# Reading substitutions in a nanobody against an archaeal Toprim protein

Target, a Toprim domain-containing protein from a Thermoproteota archaeon: MTQIKDHPRHRNRISFLTKEKLEEIMDWAKALSELAAEESCTIIVEGQRDMSSLRSLGVKGNYEFVREIIQSLKEGLQDEFNGHTYVILTDFDREGKLLHLNLKTMLSSLGAKIIEWPRTRYLKLGLPPKIEEAYNFVSKRRNK

Starting nanobody (VHH): EVQLVESGGGLVQAGGSLRLSCVASGITFGLFNMAWYRQPPGNERDWVATIGEVSTRYADSVKGRFTVSRDNAKNTLYLQMNSLEPEDTATYYCWDAFRGIWGQGTLVTVSS

Co-folded model of the target and the binder:
Amino acid sequence: MTQIKDHPRHRNRISFLTKEKLEEIMDWAKALSELAAEESCTIIVEGQRDMSSLRSLGVKGNYEFVREIIQSLKEGLQDEFNGHTYVILTDFDREGKLLHLNLKTMLSSLGAKIIEWPRTRYLKLGLPPKIEEAYNFVSKRRNK
Amino acid sequence: EVQLVESGGGLVQAGGSLRLSCVASGITFGLFNMAWYRQPPGNERDWVATIGEVSTRYADSVKGRFTVSRDNAKNTLYLQMNSLEPEDTATYYCWDAFRGIWGQGTLVTVSS
């Protein structure tokens, strides 16, 4: 019986990002960093690996973890959130989308401001649905 | 075992200063956010200040008078309180939101 053709080499090939796509990703990271500085906003991520990935991609700013936000909300510590601005960068899987919706709803009801464009542009850039993978995705696909 | 222990509270005259400390055991402050809250007699806990990796935030009522800082090597959070007013009278607590734990509190009384 003839063996099937070996296709693992196609699976191992990495398509490099175009120069334009890489510039779009870097511009996104710079724009988010500038927003965080100008608005004194906080970037919410699920965990330390997500923060490390975004920081390696050049996203500067103050980060808080979802766990920290939830614990403060459980304690009824509401006055810290009023008037403060957030960007929510949870993962784009089912759980991360639910976290985004729930955090947005809860924080907005407490008077926080949620800026959505960093999240809505993220997937349009072709970045991985898991935030922790973003830097490795880009670094493996950089030409040279 | 994780514990937060505040100290440095006491009686002080209006216009005076105090420095509070919060020492953590069994944890590392590191990259996690820490906060100070205060509970005036007969009232709810009010947010005072939050310190993160790159910046600090303050409640309007303490801005310009209080400074939060930390020494990660000593696992210690600080609150420098200047120009104290009688309205600053409260029990002061440190809060670790990541672990969901409070310190025991330290009482600050500001007399007229």

The target site spans helices (including R55, R67, E68 and E80), strands (including T42, Y63 to F65 and H84) and loop residues such as N62 and L77. Numbering runs sequentially along each chain, without an antibody scheme.

Nothing here is measured in a lab: every structure and outcome comes from computational prediction. Each candidate carries substitutions in the binder and is compared with the working design, the best so far, which is initially the starting nanobody.

## Candidate 1

Problem: What does N33Y/E53Y/A97N, with a substitution in each CDR, do?

Solution: It is predicted to bind far worse, with no reliable pose. Originally, N33 hydrogen-bonds to target E68 and the Y63 backbone, E53 forms a salt bridge with target R55, and A97 rests against target E68. Tyrosines may be too bulky here and cannot supply E53's charge.

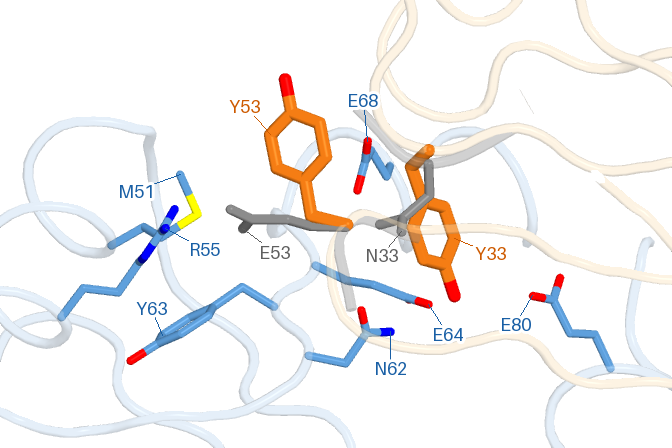
N33Y/E53Y overlaid on the earlier pose near target R55, Y63 and E68, with old side chains gray, new ones orange and target residues blue. The close-ups each come from a single predicted structure, whose polar contacts are dashed; the text follows the consensus of the predictions, so the two can differ.

## Candidate 2

Problem: How does T50I/R57N in CDR2 fare?

Solution: Predicted binding is sharply reduced, and the pose becomes uncertain. T50 hydrogen-bonds to target E80, while R57 forms salt bridges with target E64 and E80. Isoleucine lacks the hydroxyl and asparagine the charge, probably leaving this acidic patch poorly matched.

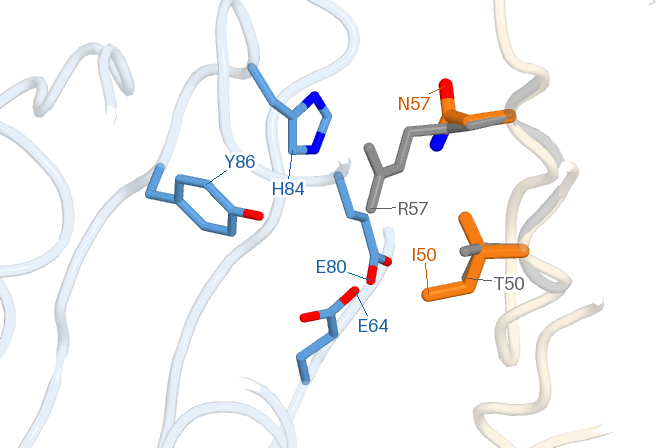
T50I/R57N overlaid on the earlier pose near target E64, E80 and H84.

## Candidate 3

Problem: What follows from F98Y/R99H in CDR3?

Solution: Predicted binding is improved, and this becomes the working design. Like phenylalanine, Y98 lies against target F65, R67 and E68 and hydrogen-bonds through its backbone to R67. Position 99 still only grazes target Q71. These unchanged contacts do not explain the gain.

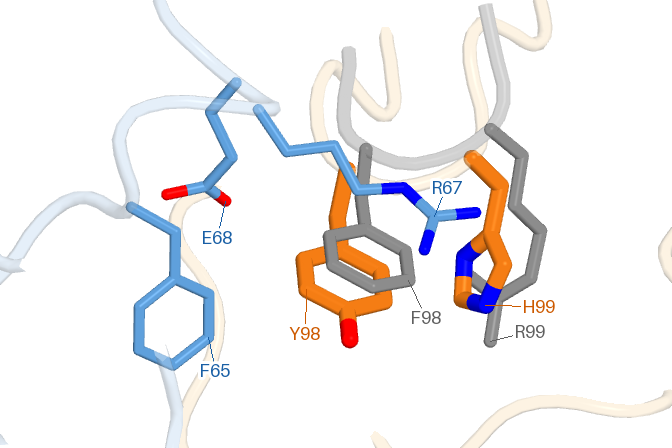
F98Y/R99H beside target F65, R67 and E68.

## Candidate 4

Problem: What happens with S55P/Y98F, in CDR2 and CDR3?

Solution: The candidate is predicted to bind much worse and cannot be placed confidently. Proline removes the hydroxyl of S55, which hydrogen-bonds to target N62, and constrains the loop. It is the likelier cause, since F98 fits the starting interface.

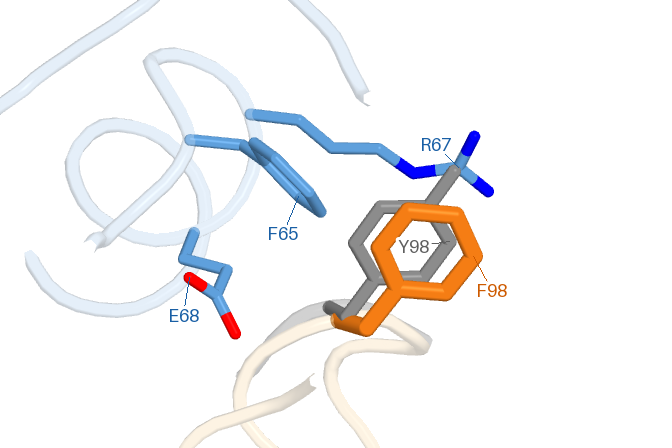
Y98F overlaid on the earlier pose near target F65, R67 and E68.

## Candidate 5

Problem: How do two CDR2 lysines, S55K/R57K, perform?

Solution: Predicted binding is greatly reduced, with no dependable pose. A long cation replaces the small serine at target N62. K57 keeps the charge but lacks arginine's flat, multi-donor tip, which may suit packing and hydrogen bonding against target E80 and H84.

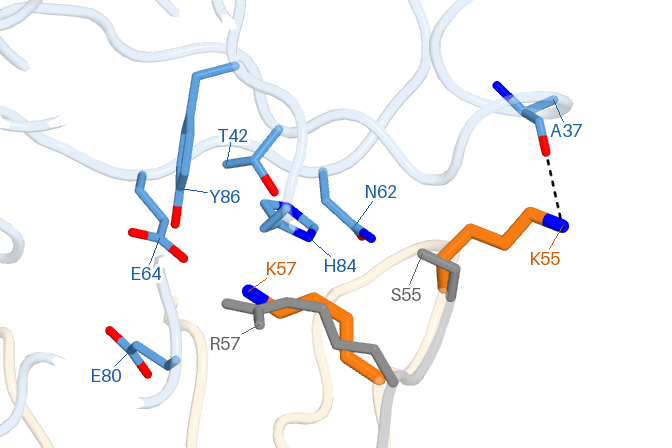
S55K/R57K near target N62, E64, E80 and H84.

## Candidate 6

Problem: What is the effect of G52Y/E53H/S55A in CDR2?

Solution: It is predicted to bind far worse, and its placement is unclear. A large ring replaces G52, which only brushes target N62. The side chains that bond to target R55 and N62 also disappear, so crowding or lost polar partners could be responsible.

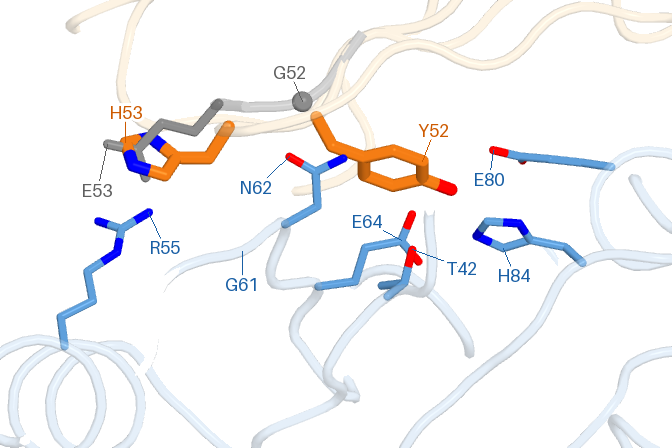
G52Y/E53H overlaid on the earlier pose near target T42, R55 and N62.

## Candidate 7

Problem: How does L31H/R57H, in CDR1 and CDR2, compare?

Solution: Predicted binding drops steeply, leaving no trustworthy pose. L31 has no consistent contact in the working design, whereas R57 grips target E80 and H84. Histidine is shorter than arginine and mostly neutral, making position 57 the stronger suspect.

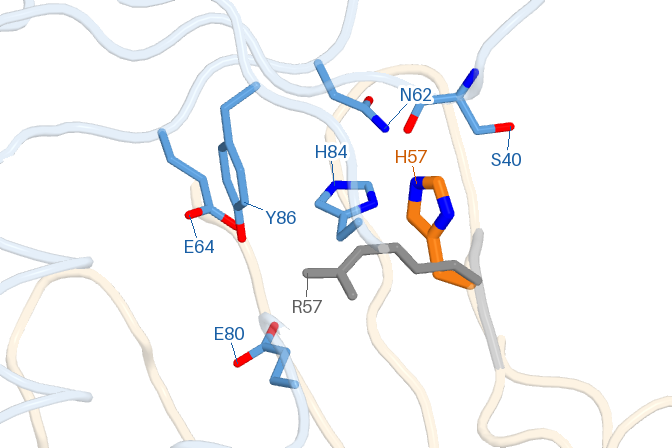
R57H overlaid on the earlier pose near target E64, E80 and H84.

## Candidate 8

Problem: What does S55N/R57K in CDR2 do?

Solution: It is predicted to bind worse. N55 touches target N62 without serine's hydrogen bond. K57 forms salt bridges with target E64 and E80 and hydrogen-bonds to Y86, but loses arginine's bonds to H84 and the E80 backbone. Candidate 5 differs only at position 55, so asparagine appears better tolerated there than lysine.

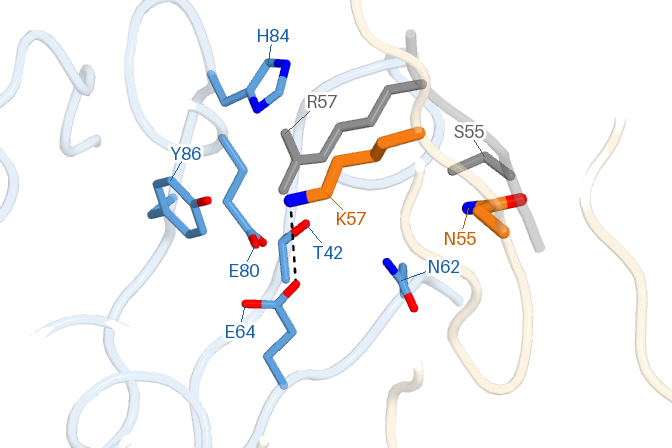
S55N/R57K near target N62, E64, E80 and Y86.

## Candidate 9

Problem: What comes of F32L/A97L/Y98E, in CDR1 and CDR3?

Solution: Predicted binding is much reduced, and no clear pose emerges. Both binder rings against target F65, F32 and Y98, are removed. Leucine at 97 may also crowd target E68, while glutamate at 98 may repel it.

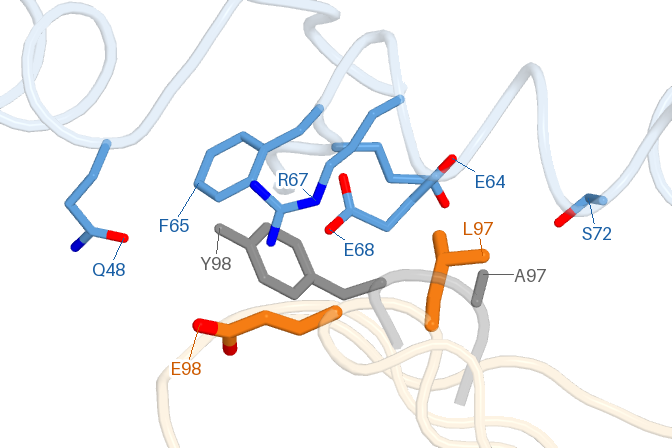
A97L/Y98E near target F65, R67 and E68.

## Candidate 10

Problem: How does F32L/Y98P, in the same loops, fare?

Solution: This candidate is predicted to bind far worse, without a settled pose. The same rings leave target F65. Proline also lacks a backbone NH and could disturb the backbone bond from position 98 to target R67.

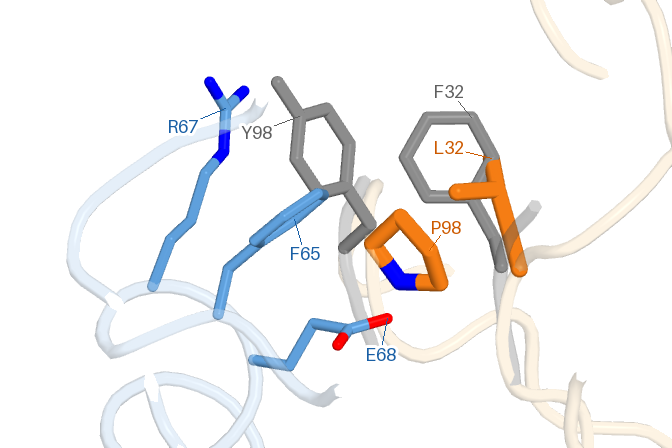
F32L/Y98P overlaid on the earlier pose near target F65, R67 and E68.

## Candidate 11

Problem: What happens with G52Q/S55D in CDR2?

Solution: It is predicted to bind better and is carried forward. Where glycine hardly makes contact, Q52 lies against target N62 and hydrogen-bonds to T42 and E64. D55 keeps a side-chain hydrogen bond to target N62, adding a backbone bond and packing. This richer polar network plausibly explains the gain, though neither substitution is tested alone.

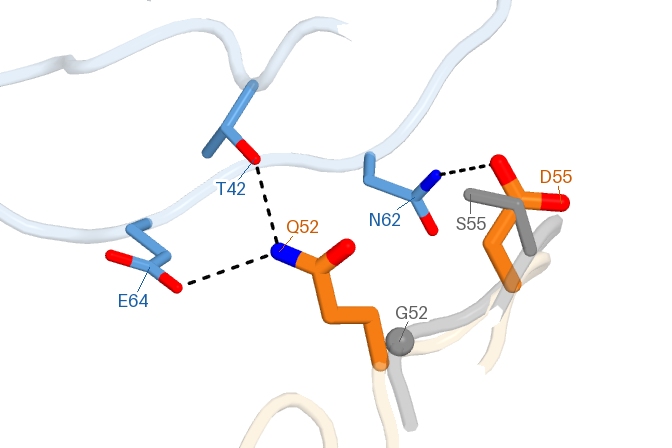
G52Q/S55D beside target T42, N62 and E64.

## Candidate 12

Problem: What is the effect of Q52G/Y98F, in CDR2 and CDR3?

Solution: Predicted binding is reduced. Glycine gives up the bonds to target T42 and E64, and binder D55 loses its side-chain bond to target N62, suggesting that Q52 supports the loop. F98 keeps the ring packing but lacks a backbone bond to target Q71 that Y98 makes in the working design.

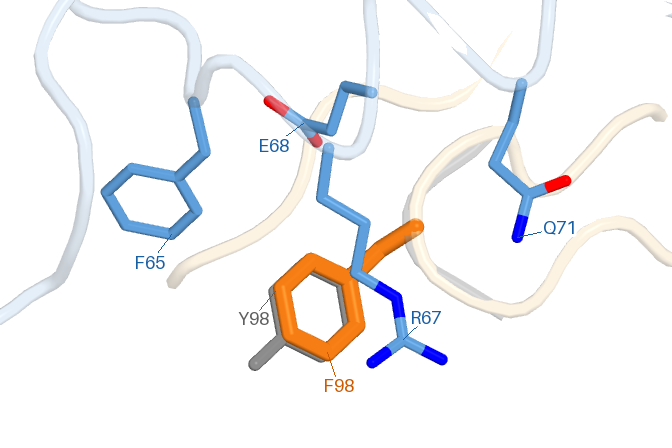
Y98F beside target F65, R67, E68 and Q71.

## Candidate 13

Problem: How does F32M/N33H/G100Q, in CDR1 and CDR3, perform?

Solution: It is predicted to bind much worse, with the pose in doubt. Methionine replaces a ring against target F65, and histidine may not reproduce N33's bonds to target Y63 and E68. G100 scarcely meets target Q71, but its flexibility could matter.

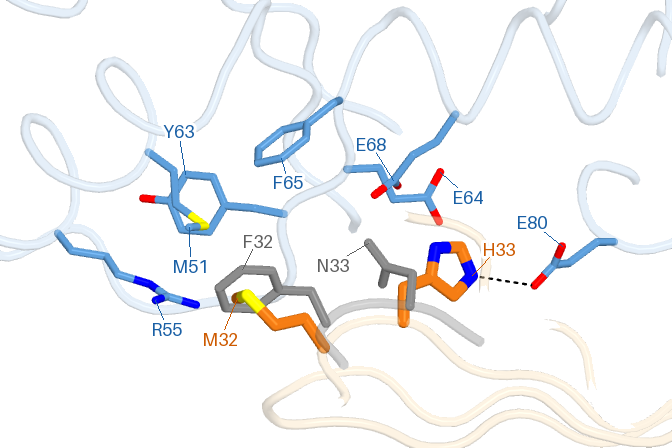
F32M/N33H near target Y63, F65 and E68.

## Candidate 14

Problem: What follows from D55T/R57Y in CDR2?

Solution: Predicted binding is strongly reduced. T55 only skims target N62, losing aspartate's hydrogen bonds, and binder Q52 lets go of target E64. Y57 still packs against target H84 but abandons E80, suggesting that a ring cannot stand in for arginine's charge.

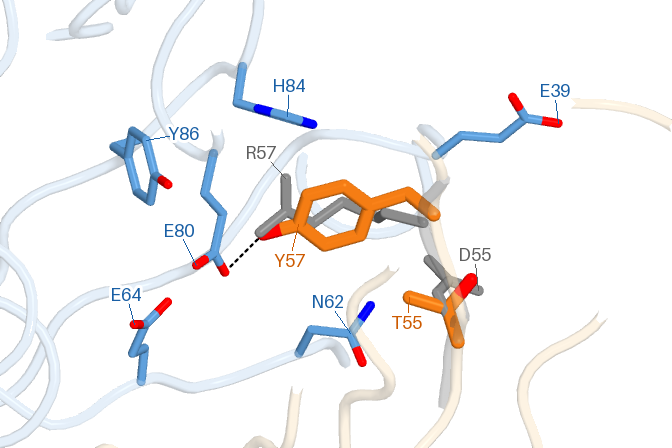
D55T/R57Y near target N62, E80 and H84.

## Candidate 15

Problem: What does Q52N/Y98F, in CDR2 and CDR3, do?

Solution: It is predicted to bind far worse. F98 retains tyrosine's contacts. N52, one carbon shorter than glutamine, touches target N62 but misses T42 and E64, and binder V54 loses its backbone bond to target N62. Candidate 12 shares F98 and suffers less, so asparagine seems a poorer fit at 52 than even glycine.

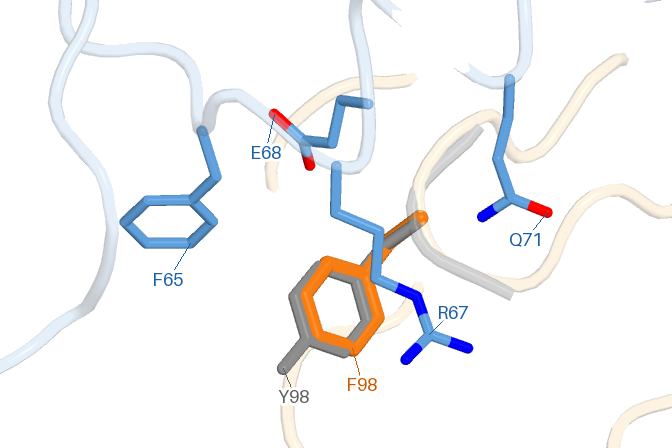
Y98F beside target F65, R67, E68 and Q71.

## Candidate 16

Problem: How does F29S/L31T/H99R, in CDR1 and CDR3, compare?

Solution: Predicted binding is improved, making this the working design. Neither F29 nor L31 holds a lasting contact beforehand. Now T31 nestles against target Y63, E64, F65 and E68 and hydrogen-bonds to E68, while S29 and R99 touch only lightly. Binder N33 loses some packing, and Q52 its bond to target E64. T31 is the likeliest contributor, though its effect is not isolated.

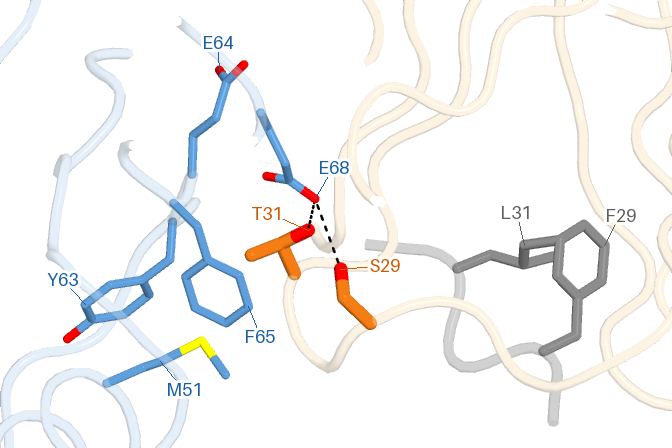
F29S/L31T near target Y63, E64, F65 and E68, with the old binder overlaid on the new pose.

## Candidate 17

Problem: What comes of T31L/R57L, in CDR1 and CDR2?

Solution: The candidate is predicted to bind far worse and has no convincing pose. Leucines can make neither T31's hydrogen bond to target E68 nor R57's salt bridge to target E80. Earlier designs accommodate L31, so position 57 probably matters more.

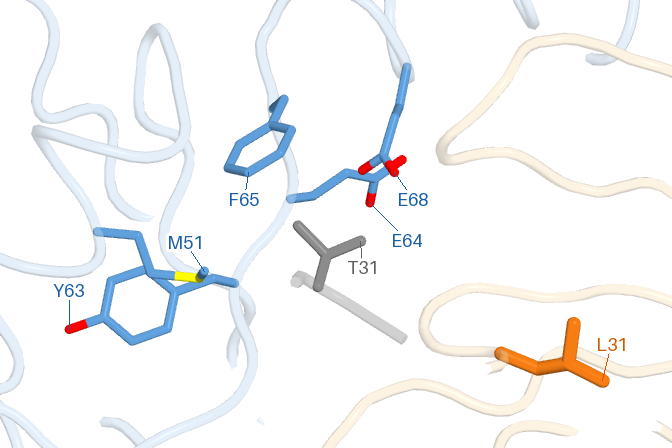
T31L overlaid on the earlier pose near target Y63, F65 and E68.

## Candidate 18

Problem: How does E53D/A97V, in CDR2 and CDR3, fare?

Solution: Predicted binding is heavily reduced, and the pose is unresolved. Aspartate keeps E53's charge but may fall short of target R55. Branched valine may crowd target E68, where alanine fits.

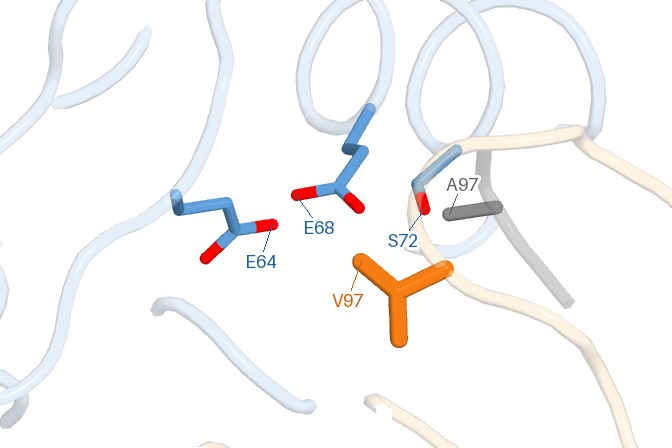
A97V overlaid on the earlier pose near target E64, E68 and S72.

## The resulting design

Candidate 16 is the best overall. It carries F29S/L31T/G52Q/S55D/F98Y, with position 99 back to arginine, and is predicted to bind far better than the start, through a confidently modelled interface.

Final sequence: EVQLVESGGGLVQAGGSLRLSCVASGITSGTFNMAWYRQPPGNERDWVATIQEVDTRYADSVKGRFTVSRDNAKNTLYLQMNSLEPEDTATYYCWDAYRGIWGQGTLVTVSS

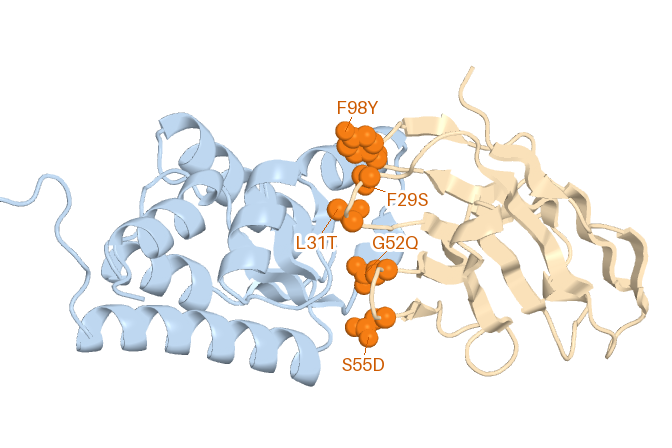
The whole final complex, with the target pale blue, the binder pale orange and side chains that differ from the start as orange spheres.

## What this target wants

The predictions favor a polar CDR2 with side chains of the right reach: Q52 toward target T42, E53 toward target R55, D55 at target N62, and T50 and R57 at target E80. Every candidate replacing R57 is predicted to bind worse, though each also carries another substitution.

Around target F65 and E68, they favor small hydrogen-bonding residues at binder positions 31 and 33, alanine at 97 and an aromatic ring at 98, with tyrosine in the best design. Binder Y37, W47, W95 and W102 supply packing along target Q71 to E80, but their replacement is untested.

The predictions discourage removing the charge at 57, shortening 52 or 53, enlarging 33 or 97, replacing F32, and placing proline at 55 or 98 or lysine at 55. Because substitutions come in groups, these position-by-position preferences remain inferences.